User: The target is the tRNA threonylcarbamoyladenosine biosynthesis protein TsaE, from Campylobacterales: MIEKKEIIASVNELNLVSEYLYEILDKNCIIFLNGNLASGKTTLVSHIVGSLSLDSSVTSPTFTIQHLYGDNLYHYDLYRIETSDIFSLGIIEEFDKEGWHFIEWGGDTLERFLKSVDYTVVKIDIEPHLHERKYIIEKVS

The starting design is a 68-residue minibinder: MKKKLSKKERREERERRKRVMAVAGLYLFALLAEDAIAEIKRTGDVEGQMRKLTDYVEQAIEVIENIQ

Here is the predicted structure of the unmutated complex.
């Protein structure tokens, strides 16, 4: 099932985005955050972490690109990682852990891959919209 | 997740998942190889994309050898 939702929100209105996400996200899913540098990808994750009152924790030095919040919210910044390295570094195995996996800079090939191997995938595209941002949210698998 | 499995069943499930993940890795390298071939066709960058293809083949062979 593919459903597409557009939400226009300022930084002070991120609850409009997060409350919708809480309604549609499965317990276990992968969420791709797409947008240019400074588009608000990390800000959205920080808002969600704060909104859910999650404690942050330091991940092991081996996975400096992964941060775990509470028991089951994972945040990945793959900007400096080649897609082939996702497998060789063991990061794909982390996606099997229960919870929400927010991925920045994941790319089209990783998205296609995760969809084809039956992960639940949600995509959030963040675009400028006047003085606000447009959040385009689609459950793609 | 709320399923209670024996110690033996948990080990067997982990081993099955490892095999599934190995096959998934081979598939990922195949998708990346398709991208590299498409990039050669689009841009003519044979040398750069051939290096990527070589890397993907080497990693795929390593995955196959480690299934043993």
């Amino acid at each position: 099932m593919i459903e597409k939702k557009e939400i226009i929100a300022s930084v002070n209105e991120l609850n409009l985005v997060s409350e919708y996400l809480y309604e549609i996200l499965d317990k276990n899913c992968i969420i791709f955050l797409n947008g240019n540098l400074a588009s608000g990808k990390t800000t959205l994750v920080s808002h969600i972490v704060g909104s859910l009152s999650l404690d942050s924790s330091v991940t092991s030095p081996t996975f400096t690109i992964q941060h775990l919040y509470g028991d089951n919210l994972y945040h990945y910044d793959l900007y400096r990682i080649e897609t082939s390295d996702i497998f060789s570094l063991g990061i794909i195995e982390e996606f099997d852990k229960e919870g929400w996996h927010f991925i920045e800079w994941g790319g089209d090939t990783l998205e296609r891959f995760l969809k084809s191997v039956d992960y639940t995938v949600v995509k959030i595209d963040i675009e400028p919209h006047l003085h606000e941002r447009k959040y385009i949210i689609e459950k793609v698998s | 997740m709320k399923k209670k499995l024996s110690k033996k069943e948990r080990r067997e499930e982990r081993e099955r998942r490892k095999r599934v993940m190995a096959v998934a890795g081979l598939y990922l390298f195949a998708l990346l190889a398709e991208d590299a071939i498409a990039e050669i066709k689009r841009t003519g960058d044979v040398e750069g994309q051939m290096r990527k293809l070589t890397d993907y083949v080497e990693q795929a062979i390593e995955v196959i050898e480690n299934i043993q």

Where do they meet?

Model: At a largely helical patch of TsaE. From the binder's first helix, Ala24, Tyr27, Leu28 and Leu31 surround target Phe113, while Glu34 and Asp35 form salt bridges with target Arg112. The second helix rests Tyr56 on target Ser84 and Val63 on target Phe87. All structures here are predictions, and every effect on binding is computed from them, not measured.

User: What do G25H and L28F do together?

Model: Predicted binding is about unchanged, so the start remains the incumbent, the best design so far and the base for the next edit. In the first helix, His25 packs against target Phe87, which glycine only grazes. Phe28 keeps target Phe113 and adds Thr83, Phe87, Thr109 and Leu110. However, binder Phe29 and Val63 lose Phe87, so gains and losses may cancel.

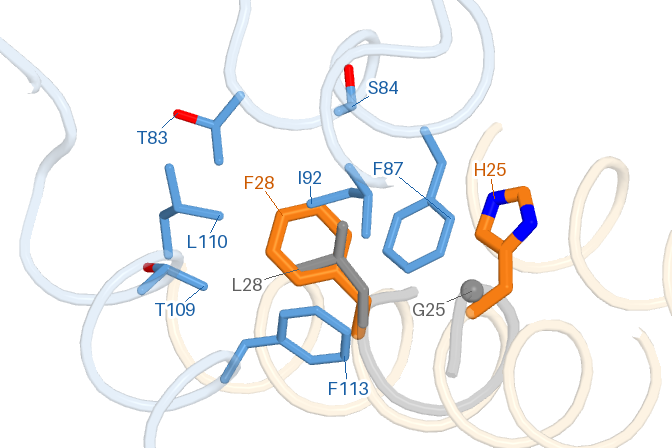
L28F and G25H, with old side chains gray and new ones orange, among blue target residues including Phe87 and Phe113. Each close-up shows one of several predicted models, with close polar atoms joined by dashes; the discussion ignores those that don't recur across predictions.

User: What about Q59F?

Model: It is predicted to weaken binding. Gln59, on the second helix, brushes target Ser84 and Ser88. The variant cannot be placed reliably, so it is only an inference that these polar neighbours suit a phenyl ring poorly.

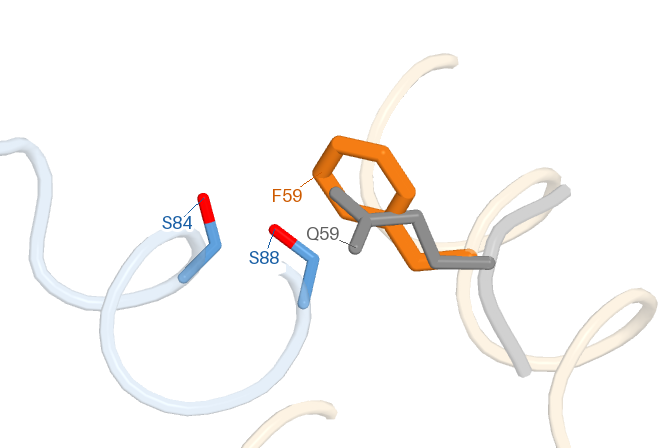
Q59F beside target Ser84 and Ser88.

User: And M1R with L28M?

Model: The pair underperforms in silico. Binder Met1 lies in a loop without lasting target contact, whereas Leu28 sits against target Phe113. That makes the flexible methionine at 28 the likelier cause, but the edits are not separated and the new pose is uncertain.

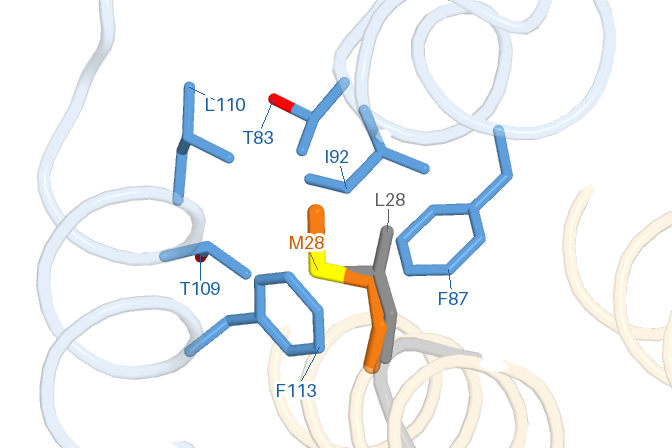
L28M among target residues including Phe87, Leu110 and Phe113.

User: Suppose those positions take M1Q and L28P.

Model: This too is predicted to weaken binding, and no dependable pose emerges. Proline lacks the backbone hydrogen that a helix needs, so it may distort the stretch facing target Phe113, though M1Q could contribute.

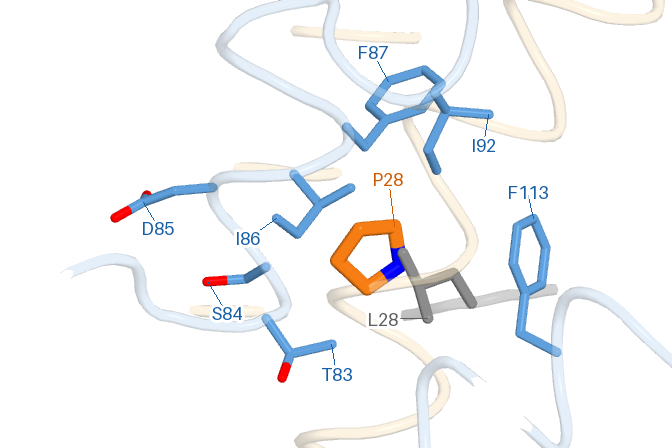
L28P, overlaid on the earlier design's pose, near target Phe87, Ile92 and Phe113.

User: How does D35W fare?

Model: It underperforms badly in silico. Asp35, on the first helix, hydrogen-bonds to target Thr109 and pairs with Arg112. Tryptophan removes the charge and adds considerable bulk. Either could hurt, but the variant's placement is too uncertain to say which.

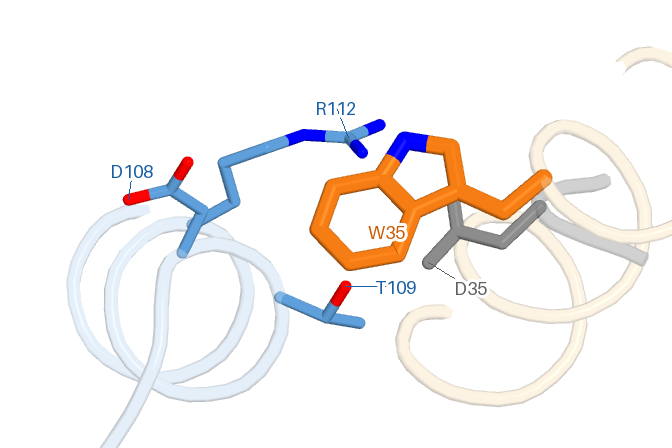
D35W with target Asp108, Thr109 and Arg112.

User: What happens with E34D and D55T?

Model: The variant is about level in silico, and the incumbent stays. The shorter Asp34 loses the salt bridge to target Arg112, and second-helix Thr55 gives up a faint contact with target Ser84. That bridge seems dispensable here, unless the other edit compensates.

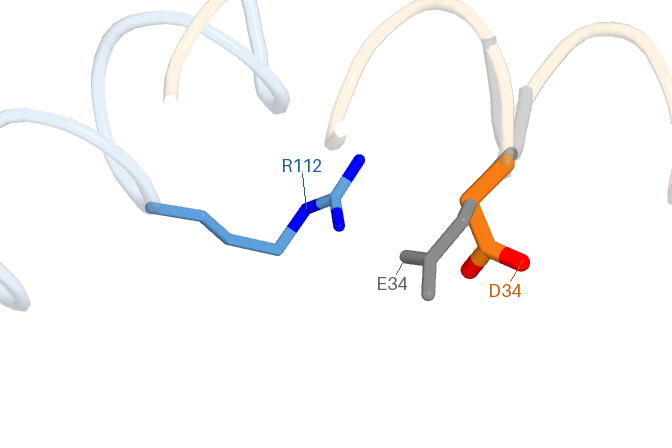
E34D beside target Arg112.

User: What about M21L with A24Y?

Model: They are predicted to strengthen binding, and both are carried forward. On the first helix, position 21 trades target Ile92 for Glu93. Where alanine touches only target Phe113, Tyr24 also reaches Val117 and Tyr119. The ring plausibly covers hydrophobic surface that a methyl group leaves open, although the gain belongs to the pair.

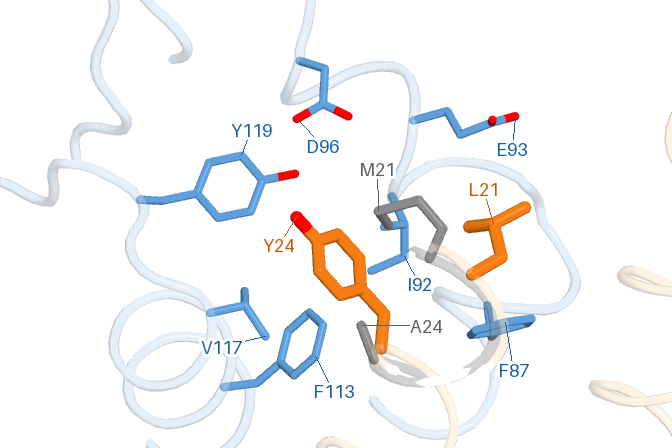
M21L and A24Y with target residues including Ile92, Glu93, Phe113, Val117 and Tyr119.

User: On that incumbent, what do R17H and V63W do?

Model: They are predicted to weaken binding sharply. Neither arginine nor histidine at first-helix position 17 holds a steady contact in this comparison. Trp63 meets target Phe87 as valine does, and binder Tyr24 now touches it too. Crowding is conceivable, but the contacts do not explain the drop.

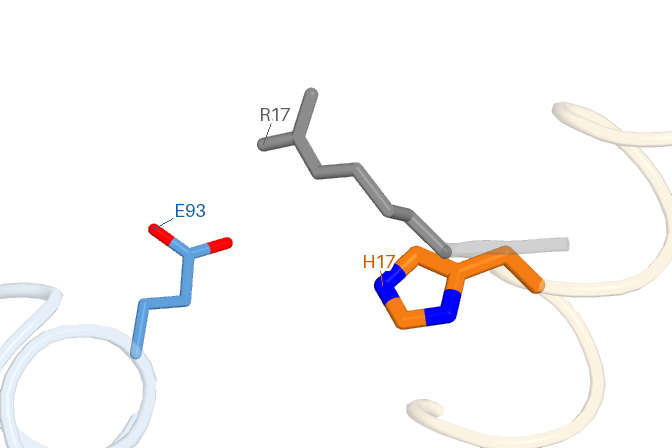
R17H near target Glu93.

User: And Q59K with V63T?

Model: This variant outperforms the incumbent in silico and replaces it. Gln59 only skims target Ser84, Asp85 and Ser88, whereas Lys59 forms a salt bridge with Asp85. Thr63, similar in shape to valine but bearing a hydroxyl, retains target Phe87 and adds Ser88. Both seem suited to this partly polar surface, and neither is tested alone.

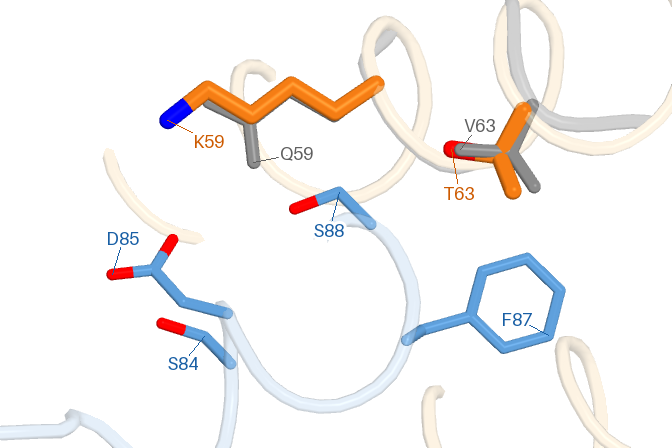
Q59K and V63T with target Ser84, Asp85, Phe87 and Ser88.

User: How do L21M and Y24W compare?

Model: In silico, they underperform by a wide margin. Met21 keeps target Phe87, which the incumbent's Leu21 now touches, but loses Glu93. Trp24 has the same target partners as the incumbent's tyrosine: Ile92, Phe113, Val117 and Tyr119. The lost contact or a poorer fit of the larger ring could be responsible.

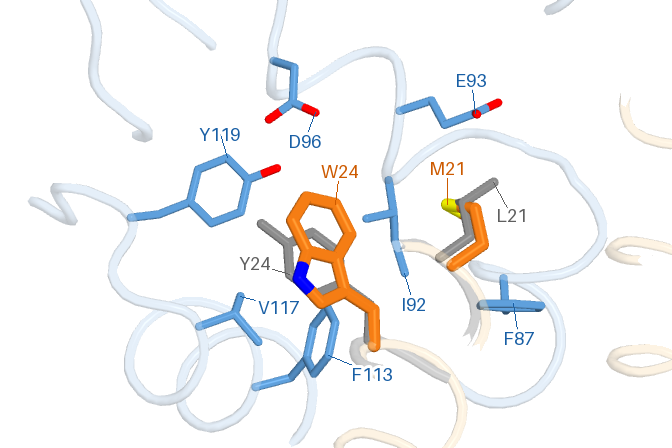
Y24W and L21M among target residues including Phe87, Glu93, Phe113 and Tyr119.

User: What does L21A do alone?

Model: It is predicted to weaken binding. Alanine still touches target Phe87 but falls short of Glu93. Since methionine also misses Glu93, leucine's branched shape may matter along with its reach.

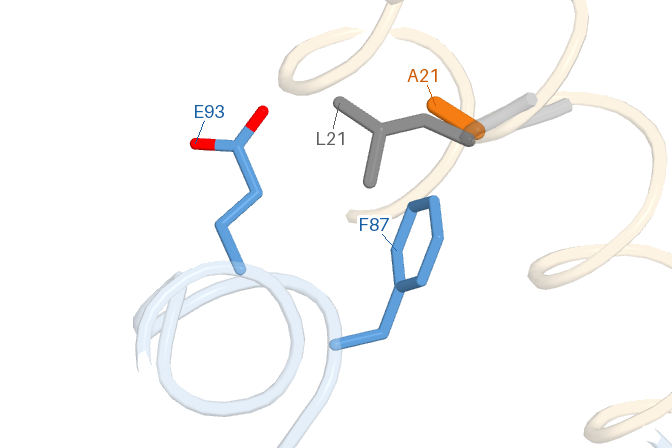
L21A with target Phe87 and Glu93.

User: What about R17K?

Model: Lysine underperforms in silico. In the current incumbent, Arg17 forms a salt bridge with target Glu93, while Lys17 finds no stable partner. The charge is the same, so arginine's longer reach and broad guanidinium group probably make the difference.

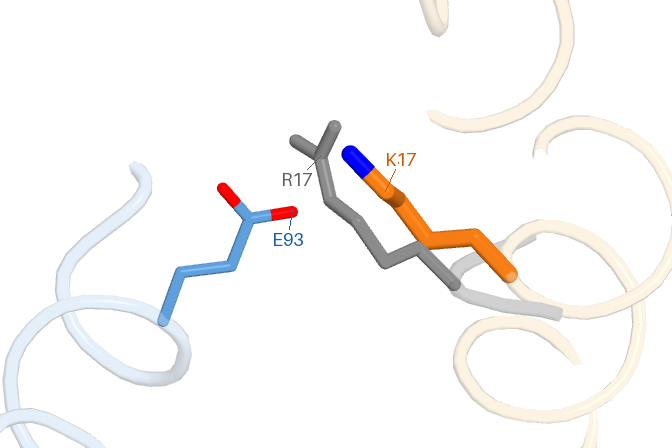
R17K beside target Glu93.

User: And Y24F together with Y27F?

Model: These edits are predicted to weaken binding greatly. In the incumbent, both tyrosines lie against target Phe113 and Val117, with Tyr24 also meeting Ile92 and Tyr119. Removing their hydroxyls leaves no trustworthy pose. At least one polar tip appears to matter, though the contacts do not show why.

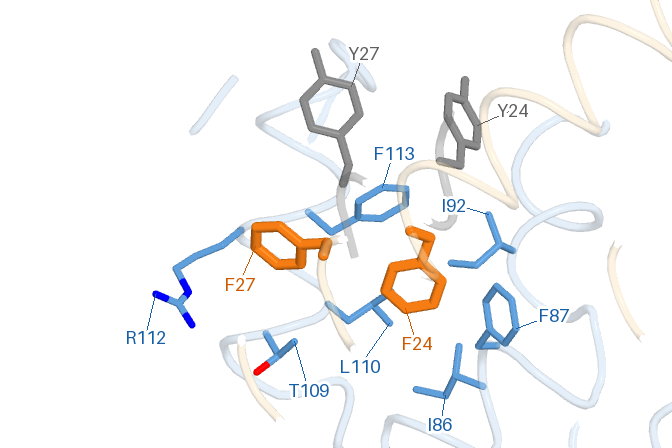
Y24F and Y27F with target residues including Phe87, Ile92 and Phe113.

User: What is the effect of Y56L?

Model: It underperforms severely in silico. Tyr56 rests on target Ser84, which leucine hardly reaches. The first helix's contacts also change: Arg17 switches from target Glu93 to Asp96, Tyr24 loses target Ile92, and Leu31 loses target Arg112, while Tyr27 and Leu28 gain target Ser116 and Thr83 respectively. Tyr56 may therefore help seat the whole binder.

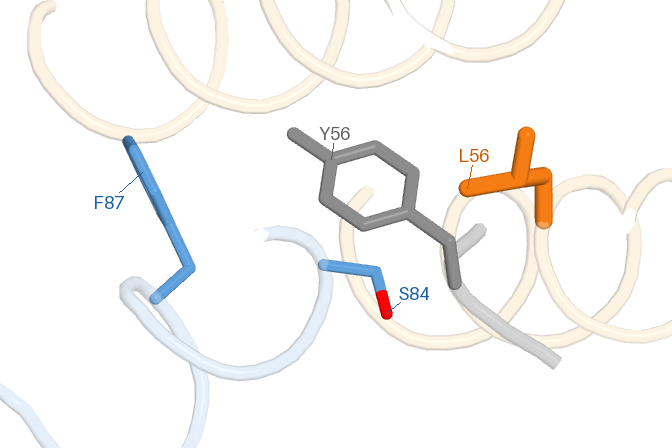
Y56L with target Ser84 and Phe87.

User: How about G25L with E34Q?

Model: The combination is predicted to weaken binding substantially. Neutral Gln34 keeps only a glancing contact with target Arg112. Leu25 presses on target Phe87, as binder Tyr24 and Leu28 now do, while Arg17 and Leu21 lose target Glu93 and Tyr24 loses target Tyr119. Because the earlier Asp34 variant tolerates losing the bridge, a shift caused by Leu25 is plausible. Yet histidine at 25 is tolerated in another background, so bulk alone is not a sufficient explanation.

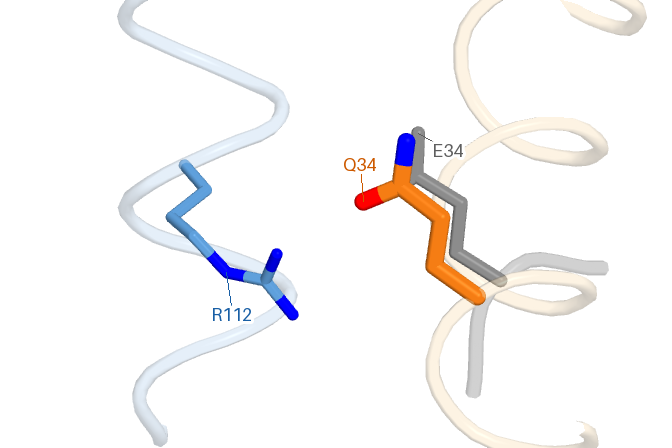
E34Q beside target Arg112.

User: What does Y27K do?

Model: It outperforms the incumbent in silico and is kept. Tyr27 lies against target Phe113 and Val117. Lys27 gives up Val117, keeps Phe113 and hydrogen-bonds to the backbone of target Ser116. Its carbon chain presumably supplies the packing while its amino group supplies the polar contact, so this position needs no ring.

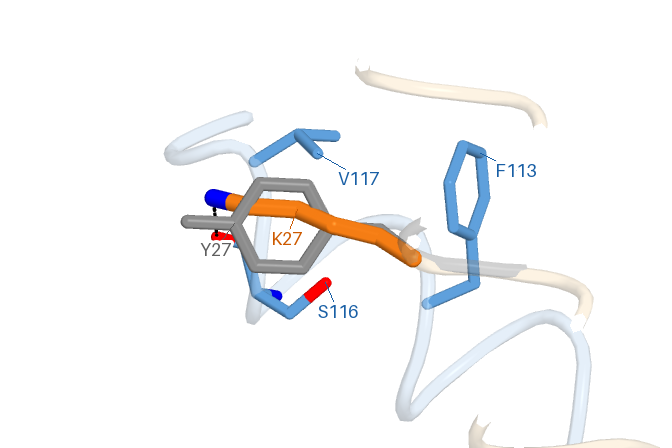
Y27K with target Phe113, Ser116 and Val117.

User: Which design ranks highest overall?

Model: The one carrying M21L, A24Y, Y27K, Q59K and V63T, which far outperforms the start in silico and has a confidently predicted interface: MKKKLSKKERREERERRKRVLAVYGLKLFALLAEDAIAEIKRTGDVEGQMRKLTDYVEKAIETIENIQ

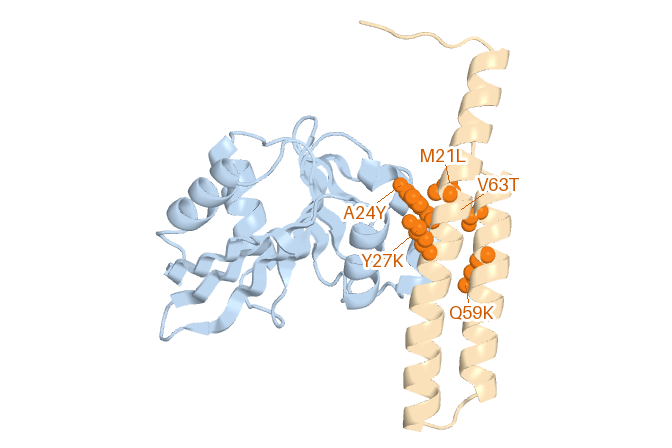
The whole final complex, with the target pale blue, the binder pale orange and side chains that differ from the start as orange spheres.

User: So what does this target want from a binder?

Model: The predictions favor hydrophobic cover for target Phe113 and Phe87, bordered by well-placed polar groups. Around Phe113, that means binder leucines at 28 and 31, a tyrosine at 24 that extends to target Val117 and Tyr119, and a lysine at 27 that both packs and donates a hydrogen bond. Phe87 is covered by small or medium side chains: binder Leu21, Ala60, Thr63 and Ile64. Binder Tyr56, alongside Leu32, rests on target Ser84.

At the border, they favor arginine at 17 for target Glu93, lysine at 59 for target Asp85, and aspartate at 35 for target Thr109. Binder Glu34 pairs with target Arg112, though the case for needing it is weaker.

Single edits argue against alanine at 21, leucine at 56, lysine at 17, tryptophan at 35 and phenylalanine at 59. Paired edits cast less certain doubt on methionine or proline at 28, tryptophan at 24 or 63, leucine at 25, and phenylalanines at both 24 and 27. Extra contact with target Phe87 brings no predicted benefit in these variants, so the predictions favor side chains that reach a new partner while leaving the rest of the interface in place.